Q: The target is the pilus assembly protein PilZ, from Pseudomonadota.

Target sequence: MAEEFEEKRRYFRVSDTISLLYTVVNEIQVKQLSHVSRDVLSTCSLAAALEVLNQEAAALAPRLDRRDPEMFEYLKILDNKINLIVQSLAPRQDDFSEQDKREVNLSAAGVAFTNNVAIPVDTLLELRMVLTSCLAVIVAYGRVAQCKDISQDNTEHPYAICVEYVNMKEEDRELLIKHVIKKQMQQLRDKNA

Starting minibinder: QEDEELEREYKIIMRAAKSVYEEWMAEIKESDDDDKEEEEEELKEEFKEMMKNYNEMFEAERQ

In silico complex, binder last:
């Protein structure tokens, strides 16, 4: 029963909204690990990094405004200049990035997400995930463990896809674990209001 | 052998949690916020609660 094995790991997973892209791959591609991929250097990585920086800036803004309002106004002008540069460089990135945001359930062992297209069990995927709390983009490989038709509950994304990671580097696993911890702490704070 | 995997998983999670705590504590200490001491205390209590939850779960999984 899926609930039984998920209950043993419930504490170490988190619901999150992240930028997630996938590509179907084969076993040869998984074994070789990706070379420098255009997707790693893609505009998705830039948009994700900027989103994280914007969140950090928003957390700092009230204190900066209180401490030195004149300096804060200057910093806002710099931020506006940066935003203008970004818009000139990546107008397509913003559209693409919004379409890639998904609600997911993340753990160190795998990821579950809803999808508009079914993916057969045992399909190998290359996953690109933006972990905003860690300022990181993870390129992971995984195998679809489950594809469930949930169209009665979700008409926009009628398939729930569960993927188990394969061959994950220890460094990337540590980043995922840190992200889960950070998101759990944030959710604990939100309850404590 | 199964105990070894559980203990390794425990060590990895505890190491990561300590790293997160140190990172956030350093960010608070580097800020010039007047609420700095309050933020430090809140982080300590939140982290303590999370660590308690993790330890209880690992205790339940031990054989």
């Amino acid at each position: 029963m899926a609930e039984e094995f998920e209950e043993k790991r419930r504490y170490f997973r988190v619901s999150d909204t992240i930028s997630l892209l996938y590509t179907v791959v084969n076993e040869i591609q998984v074994k070789q690990l990706s070379h420098v991929s255009r997707d790693v250097l893609s505009t998705c990585s830039l948009a994700a990094a900027l989103e994280v920086l914007n969140q950090e800036a928003a957390a700092l803004a009230p204190r900066l405004d209180r401490r030195d309002p004149e300096m804060f106004e200057y910093l806002k002008i710099l931020d506006n200049k940066i935003n203008l540069i970004v818009q000139s460089l990546a107008p397509r990135q913003d559209d693409f990035s919004e379409q890639d945001k998904r609600e997911v359930n993340l753990s160190a062992a795998g990821v579950a997400f809803t999808n508009n297209v079914a993916i057969p069990v045992d399909t190998l995927l290359e996953l690109r995930m933006v972990l905003t709390s860690c300022l990181a983009v993870i390129v992971a490989y995984g195998r679809v463990a489950q594809c469930k038709d949930i169209s009665q509950d979700n008409t926009e994304h009628p398939y729930a896809i569960c993927v188990e990671y394969v061959n994950m580097k220890e460094e990337d696993r540590e980043l995922l674990i840190k992200h889960v911890i950070k998101k759990q702490m944030q959710q604990l704070r939100d309850k404590n209001a | 052998q199964e105990d070894e995997e559980l203990e390794r998983e425990y060590k990895i999670i505890m190491r990561a949690a300590k790293s997160v705590y140190e990172e956030w504590m350093a960010e608070i200490k580097e800020s010039d916020d007047d609420d700095k001491e309050e933020e430090e205390e809140e982080l300590k209590e939140e982290f303590k609660e999370m660590m308690k939850n993790y330890n209880e779960m690992f205790e339940a999984e031990r054989q």

All structures and binding outcomes here are computed by a model, not measured.

The first step is I12→R, V20→W and E23→Q. Binder I12 grazes target E170 and I177, V20 rests against target K178, I181 and K182, and E23 forms a salt bridge with that same K182. Does binding rise?

A: No, predicted binding falls sharply. The model cannot place this binder with confidence, so there are no new contacts to interpret. Tryptophan may be too bulky for the valine's space, but any of the three changes could be responsible. The starting design remains the parent sequence.

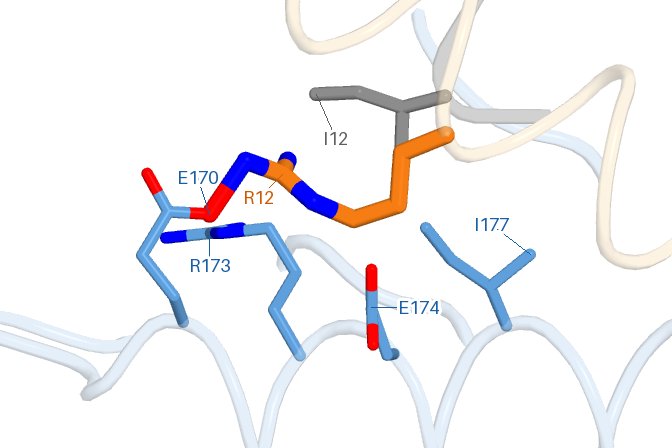
I12→R near target E170, R173, E174 and I177, with the old side chain in gray, the new one in orange and target residues in blue. The close-ups each come from a single predicted structure, whose polar contacts are dashed; some don't hold up in repeat predictions, and the text doesn't count them.

Q: Binder F58 only brushes target Y11. Is F58→Y a gain or a loss for binding, in your view?

A: Seemingly neither; the prediction is a wash. The tyrosine finds no lasting contact with the target, so its added hydroxyl probably has little to offer. F58 stays.

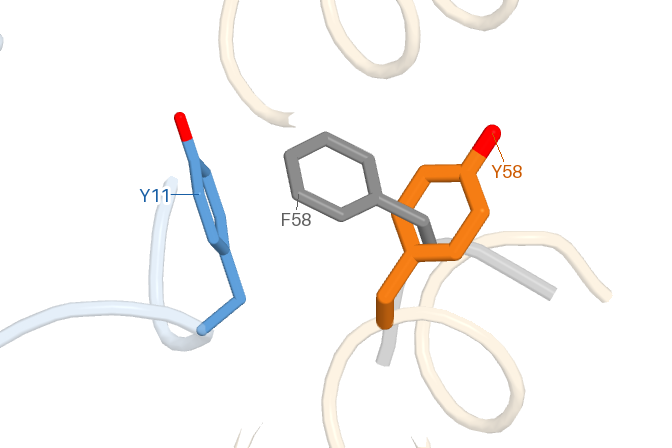
F58→Y beside target Y11.

Q: Binder V20 sits against target K178, I181 and K182, E46 touches target M185 and pairs with R189, and M50 lies on target I181 and M185. Do V20→A, E46→S and M50→F together make the binder stickier?

A: No, it is predicted to be less sticky. The phenylalanine adds target F12 and Q184 to that position's contacts, but the alanine no longer reaches target I181 and the serine cannot form the salt bridge. Binder Y54 also loses its contact with target I181 and its hydrogen bond to Q184. The new ring may crowd that tyrosine, though the effects cannot be separated. None of the changes is kept.

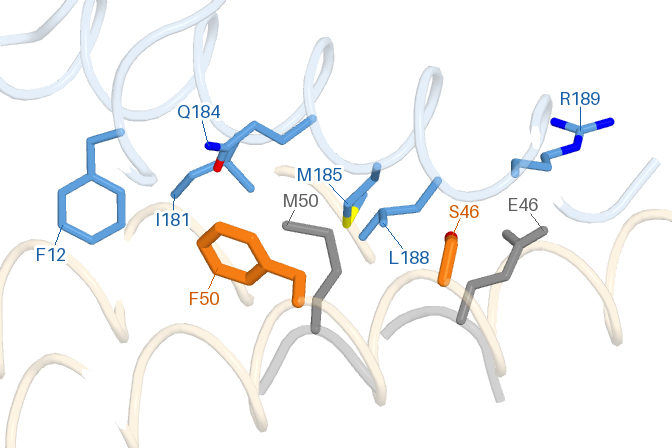
M50→F and E46→S with target F12, I181, Q184, M185, L188 and R189.

Q: What happens when the binder carries only M50→V, replacing the second-helix methionine that lies on target I181 and M185?

A: Predicted binding improves, and this becomes the parent sequence. The valine meets target Q184 and M185. In the binder's first helix, L6 and E9 engage target R10 and I12 settles on target E170, while a few contacts go, including binder M57 with target Y11. A compact hydrophobic side chain may let the helices seat better.

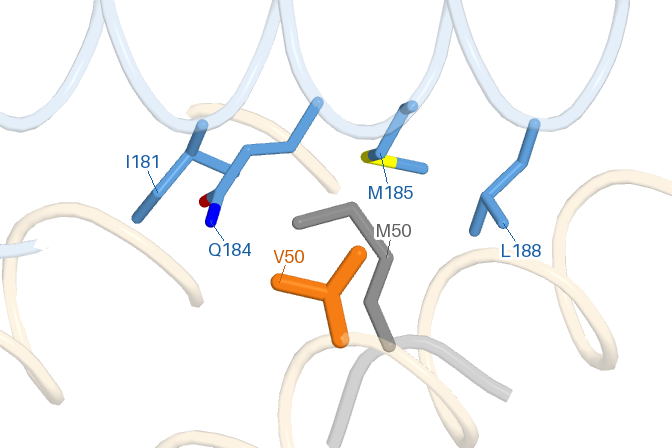
M50→V among target I181, Q184, M185 and L188.

Q: Along the binder's second helix, E46 forms a salt bridge with target R189, M57 touches target R10 and F12, and E61 pairs with target R10. Do E46→I, M57→A and E61→A reduce affinity?

A: No, they raise the predicted affinity, and all three enter the parent sequence. Binder I46 lies against target M185, L188 and R189, A57 still meets target R10 and F12, and A61 only skims R10. Binder E23 and W24 lose touch with target K182. Covering the nonpolar patch with isoleucine plausibly outweighs the lost salt bridges, but no single change can take the credit.

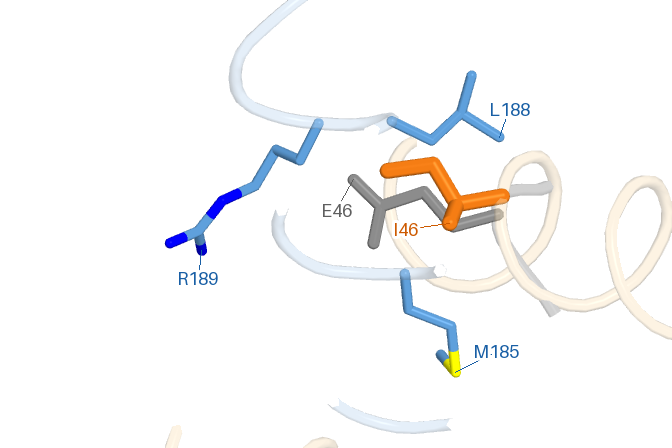
E46→I with target M185, L188 and R189.

Q: Binder Y54 nestles against target F12, I181 and Q184, and hydrogen bonds to that glutamine. Suppose Y54→I is introduced. What happens to binding?

A: It is expected to weaken. The isoleucine retains only target F12, and the binder shifts, losing the contacts of its I12 with target E170 and E174. Binder N53 picks up a hydrogen bond to target Q184, which apparently cannot make up for the tyrosine's reach and hydroxyl. Y54 stays.

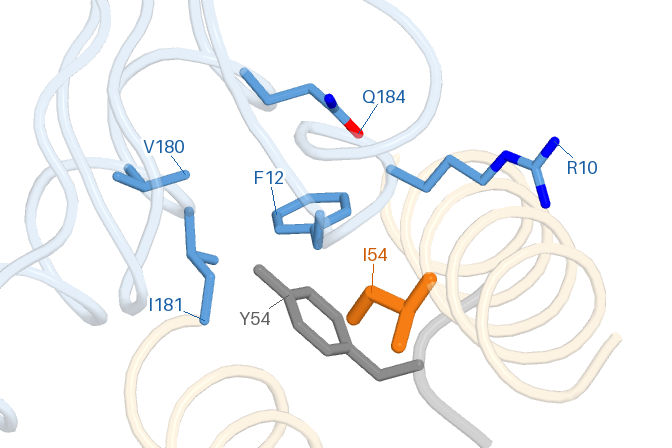
Y54→I with target R10, F12, V180, I181 and Q184.

Q: Binder I12 touches target E170 and E174, F47 leans on target M185, and A57 meets target R10 and F12. Does binding rise after I12→R, F47→E and A57→D?

A: No, it falls steeply in the model. The binder moves, leaving R12 on target I177, E47 on target M185 and D57 on target Y11, while its L6 and E9 part from target R10. Placing charges at three nonpolar contact positions is probably costly, though their shares are unknown. The parent sequence is unchanged.

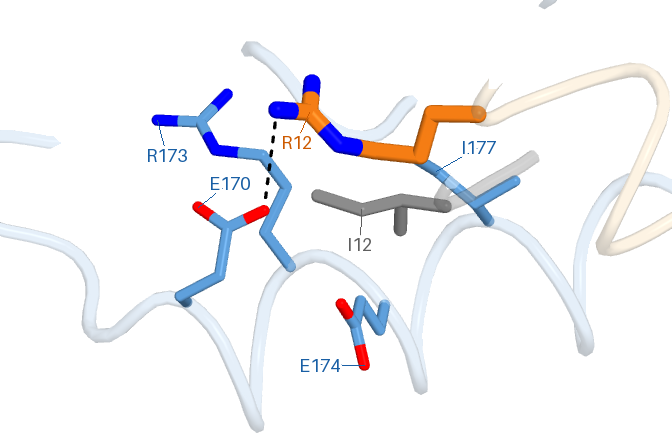
I12→R with target E170, R173, E174 and I177.

Q: A16, in the binder's first helix, sits against target I177 and K178. Would you call A16→L a gain or a loss?

A: Neither, as far as the prediction goes. The leucine touches target E174 and I177, while binder I12 loses target E170 and binder V50 loses target Q184. The extra bulk seems merely to trade contacts, so alanine stays.

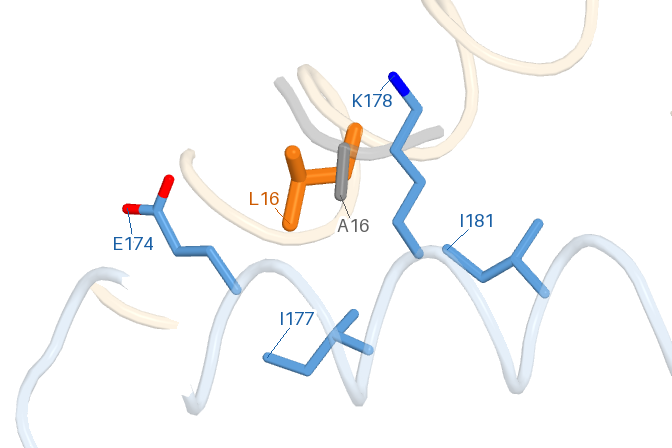
A16→L near target E174, I177, K178 and I181.

Q: Binder W24 covers target M185, Q186 and R189. Does W24→Q make the binder stickier?

A: No, it is modelled as about equally sticky. The glutamine hydrogen bonds to target R189, and binder R8 and E23 gain salt bridges to target E170 and K182, respectively. These polar contacts may offset the loss of the large ring. The change is not kept.

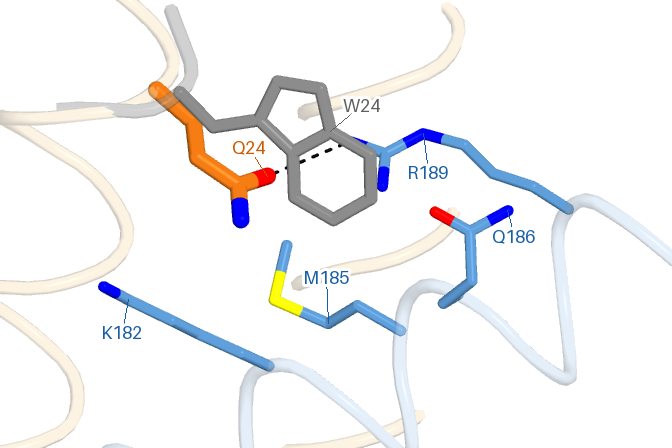
W24→Q with target K182, M185, Q186 and R189.

Q: What happens to binding with I12→L, where the binder's isoleucine rests on target E170 and E174?

A: Predicted binding stays level. Leucine keeps both contacts and also reaches target R173 and I177. Being similar in size and just as nonpolar, it probably does much the same job. The parent sequence keeps I12.

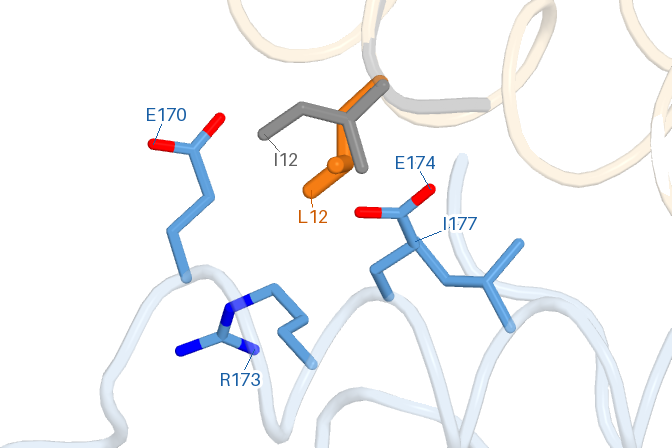
I12→L beside target E170, R173, E174 and I177.

Q: This step combines I12→Y, F47→V and E49→D. The old binder residues contact target E170 and E174, target M185, and target L188, respectively. Does it reduce affinity?

A: Yes, computed affinity drops a great deal. The tyrosine hydrogen bonds to target E170 and touches R173 and I177, the valine still meets target M185, and the shorter aspartate hardly reaches target L188. Binder L6 and E9 lose target R10, and binder I13 loses target I177. Added bulk at position 12 or thinner packing along the second helix could be to blame. All three are discarded.

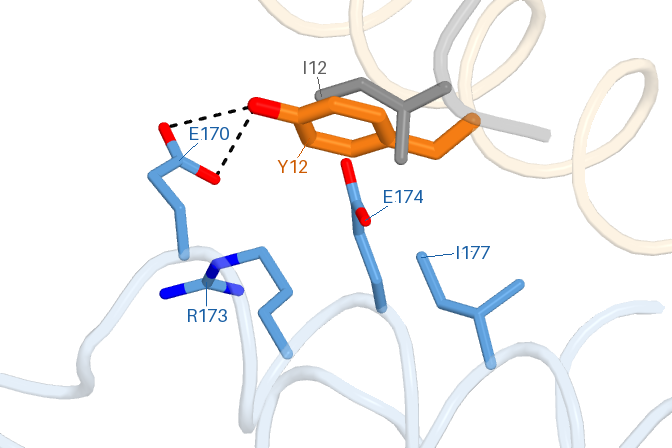
I12→Y with target E170, R173, E174 and I177.

Q: Binder I13 lies against target I177. Suppose I13→T is introduced. How does binding respond?

A: The model suggests little change at all. Threonine still touches target I177, perhaps because it shares isoleucine's branched shape. Binder R8 gains a salt bridge to target E170, while binder V50 loses target Q184. I13 stays.

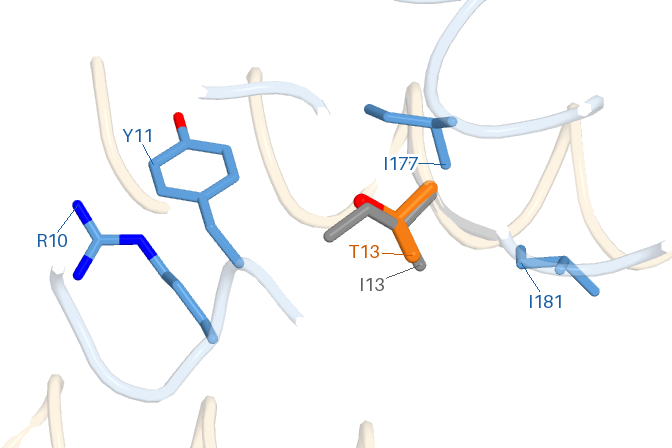
I13→T near target R10, Y11, I177 and I181.

Q: Does binding rise after Y54→L, which replaces the binder tyrosine that contacts target F12 and I181 and hydrogen bonds to target Q184?

A: No, it is predicted to fall a long way. The leucine sits on target Y11 and F12, without the contacts to I181 and Q184. The binder shifts, and its E9 swaps target R10 for R9. As with isoleucine, a nonpolar side chain alone seems unable to span the target's loop and helix as tyrosine does. The parent sequence keeps Y54.

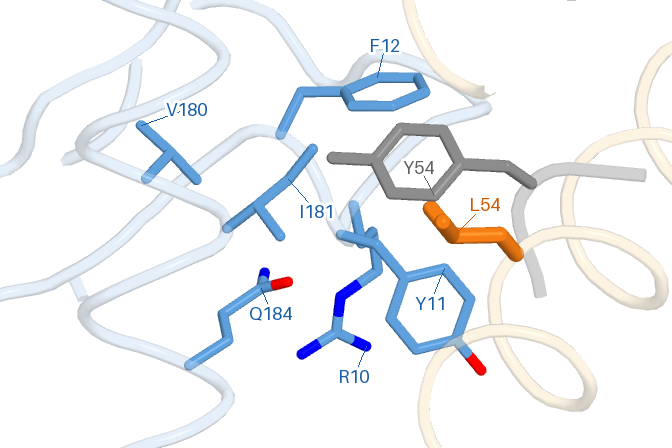
Y54→L with target R10, Y11, F12, V180, I181 and Q184.

Q: L43, in the binder's second helix, touches target M185. Is L43→R a gain or a loss, in your view?

A: Seemingly a wash, going by the prediction. The arginine ends up near target R189, another positive charge, while binder V20 gains target M185 and binder I13 gains target Y11. Such adjustments may balance any repulsion, though the contacts do not settle this. L43 stays.

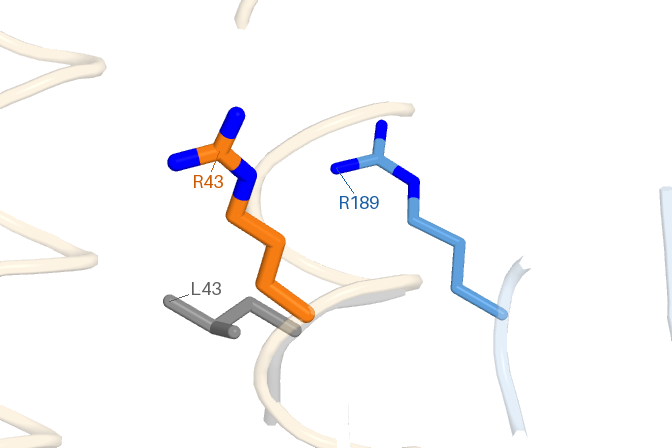
L43→R near target R189, with the old binder overlaid on the new pose.

Q: Does I13→D, which puts an acid where the binder's isoleucine meets target I177, reduce affinity?

A: No, it leaves predicted affinity about as it is. The aspartate still touches target I177 and forms a salt bridge with target R173. Binder E9 also turns to that arginine and gives up target R10, so new charge pairs may simply replace what is lost. The change is not carried forward.

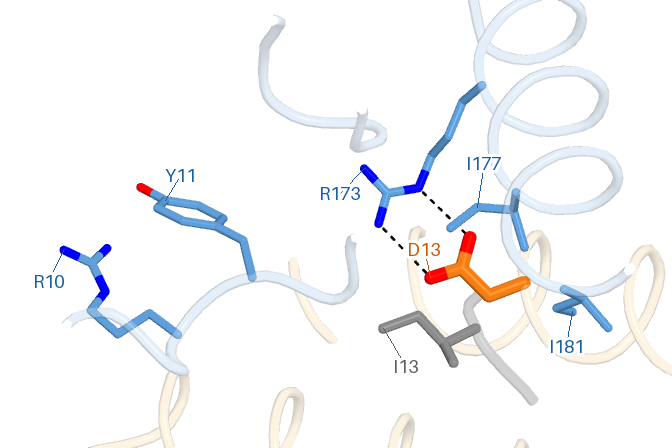
I13→D with target R10, Y11, R173, I177 and I181.

Q: Binder E49 rests on target L188. Does E49→Q make the binder stickier?

A: No, it is about equally sticky in the model. Glutamine touches target L188 as well, suggesting that this contact uses the side chain's carbon atoms and does not need its charge. E49 stays.

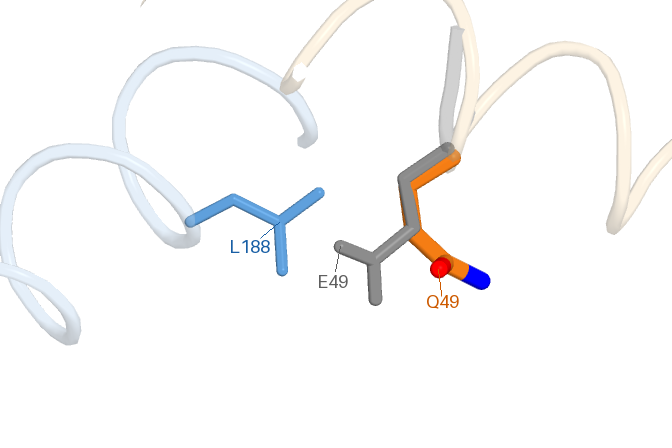
E49→Q beside target L188.

Q: In the parent sequence, binder F58 lies against target R10. What happens when the binder carries F58→W?

A: Binding is expected to stay level. Tryptophan lies on the same arginine, and binder E23 regains its salt bridge with target K182. The larger ring seems to offer no advantage, so F58 stays.

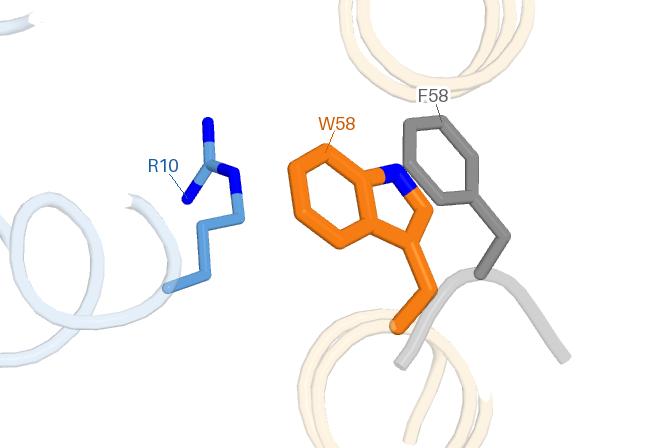
F58→W beside target R10.

Q: Which design comes out best overall?

A: The one carrying E46→I, M50→V, M57→A and E61→A. It is predicted to bind better than the starting design, and its interface is modelled with confidence.

Final sequence: QEDEELEREYKIIMRAAKSVYEEWMAEIKESDDDDKEEEEEELKEIFKEVMKNYNEAFEAARQ

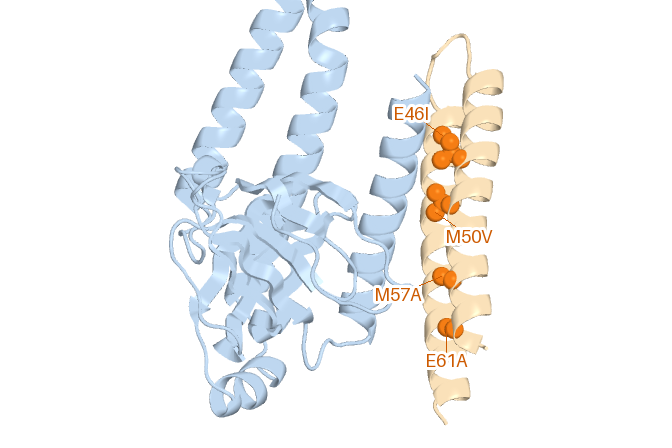
The whole final complex, with the target in pale blue, the binder in pale orange and the side chains that differ from the start as orange spheres.

Q: What does this target want from a binder?

A: The predictions favor a binder whose two helices cover the target helix from E170 to R189 and reach the target loop at R10 and F12. The clearest preference is for tyrosine at binder position 54, spanning target F12 and I181 and hydrogen bonding to Q184. Compact valine is preferred to methionine at 50. Isoleucine at 46, over target M185 and L188, is favored in combination with alanines at 57 and 61.

On the binder's first helix, the favored design sets nonpolar I12, I13, A16 and V20 along the target helix, with E9 paired to target R10 and R15 to target E170 and E174. Leucine serves about equally well at 12, and the single changes at 13, 16, 24, 43, 49 and 58 make little predicted difference.

The predictions argue against isoleucine or leucine at 54. They also disfavor the combinations that put arginine or tyrosine at 12 or replace binder V20 or F47, although none of those changes appears on its own. Extra contacts or salt bridges do not by themselves mean better predicted binding.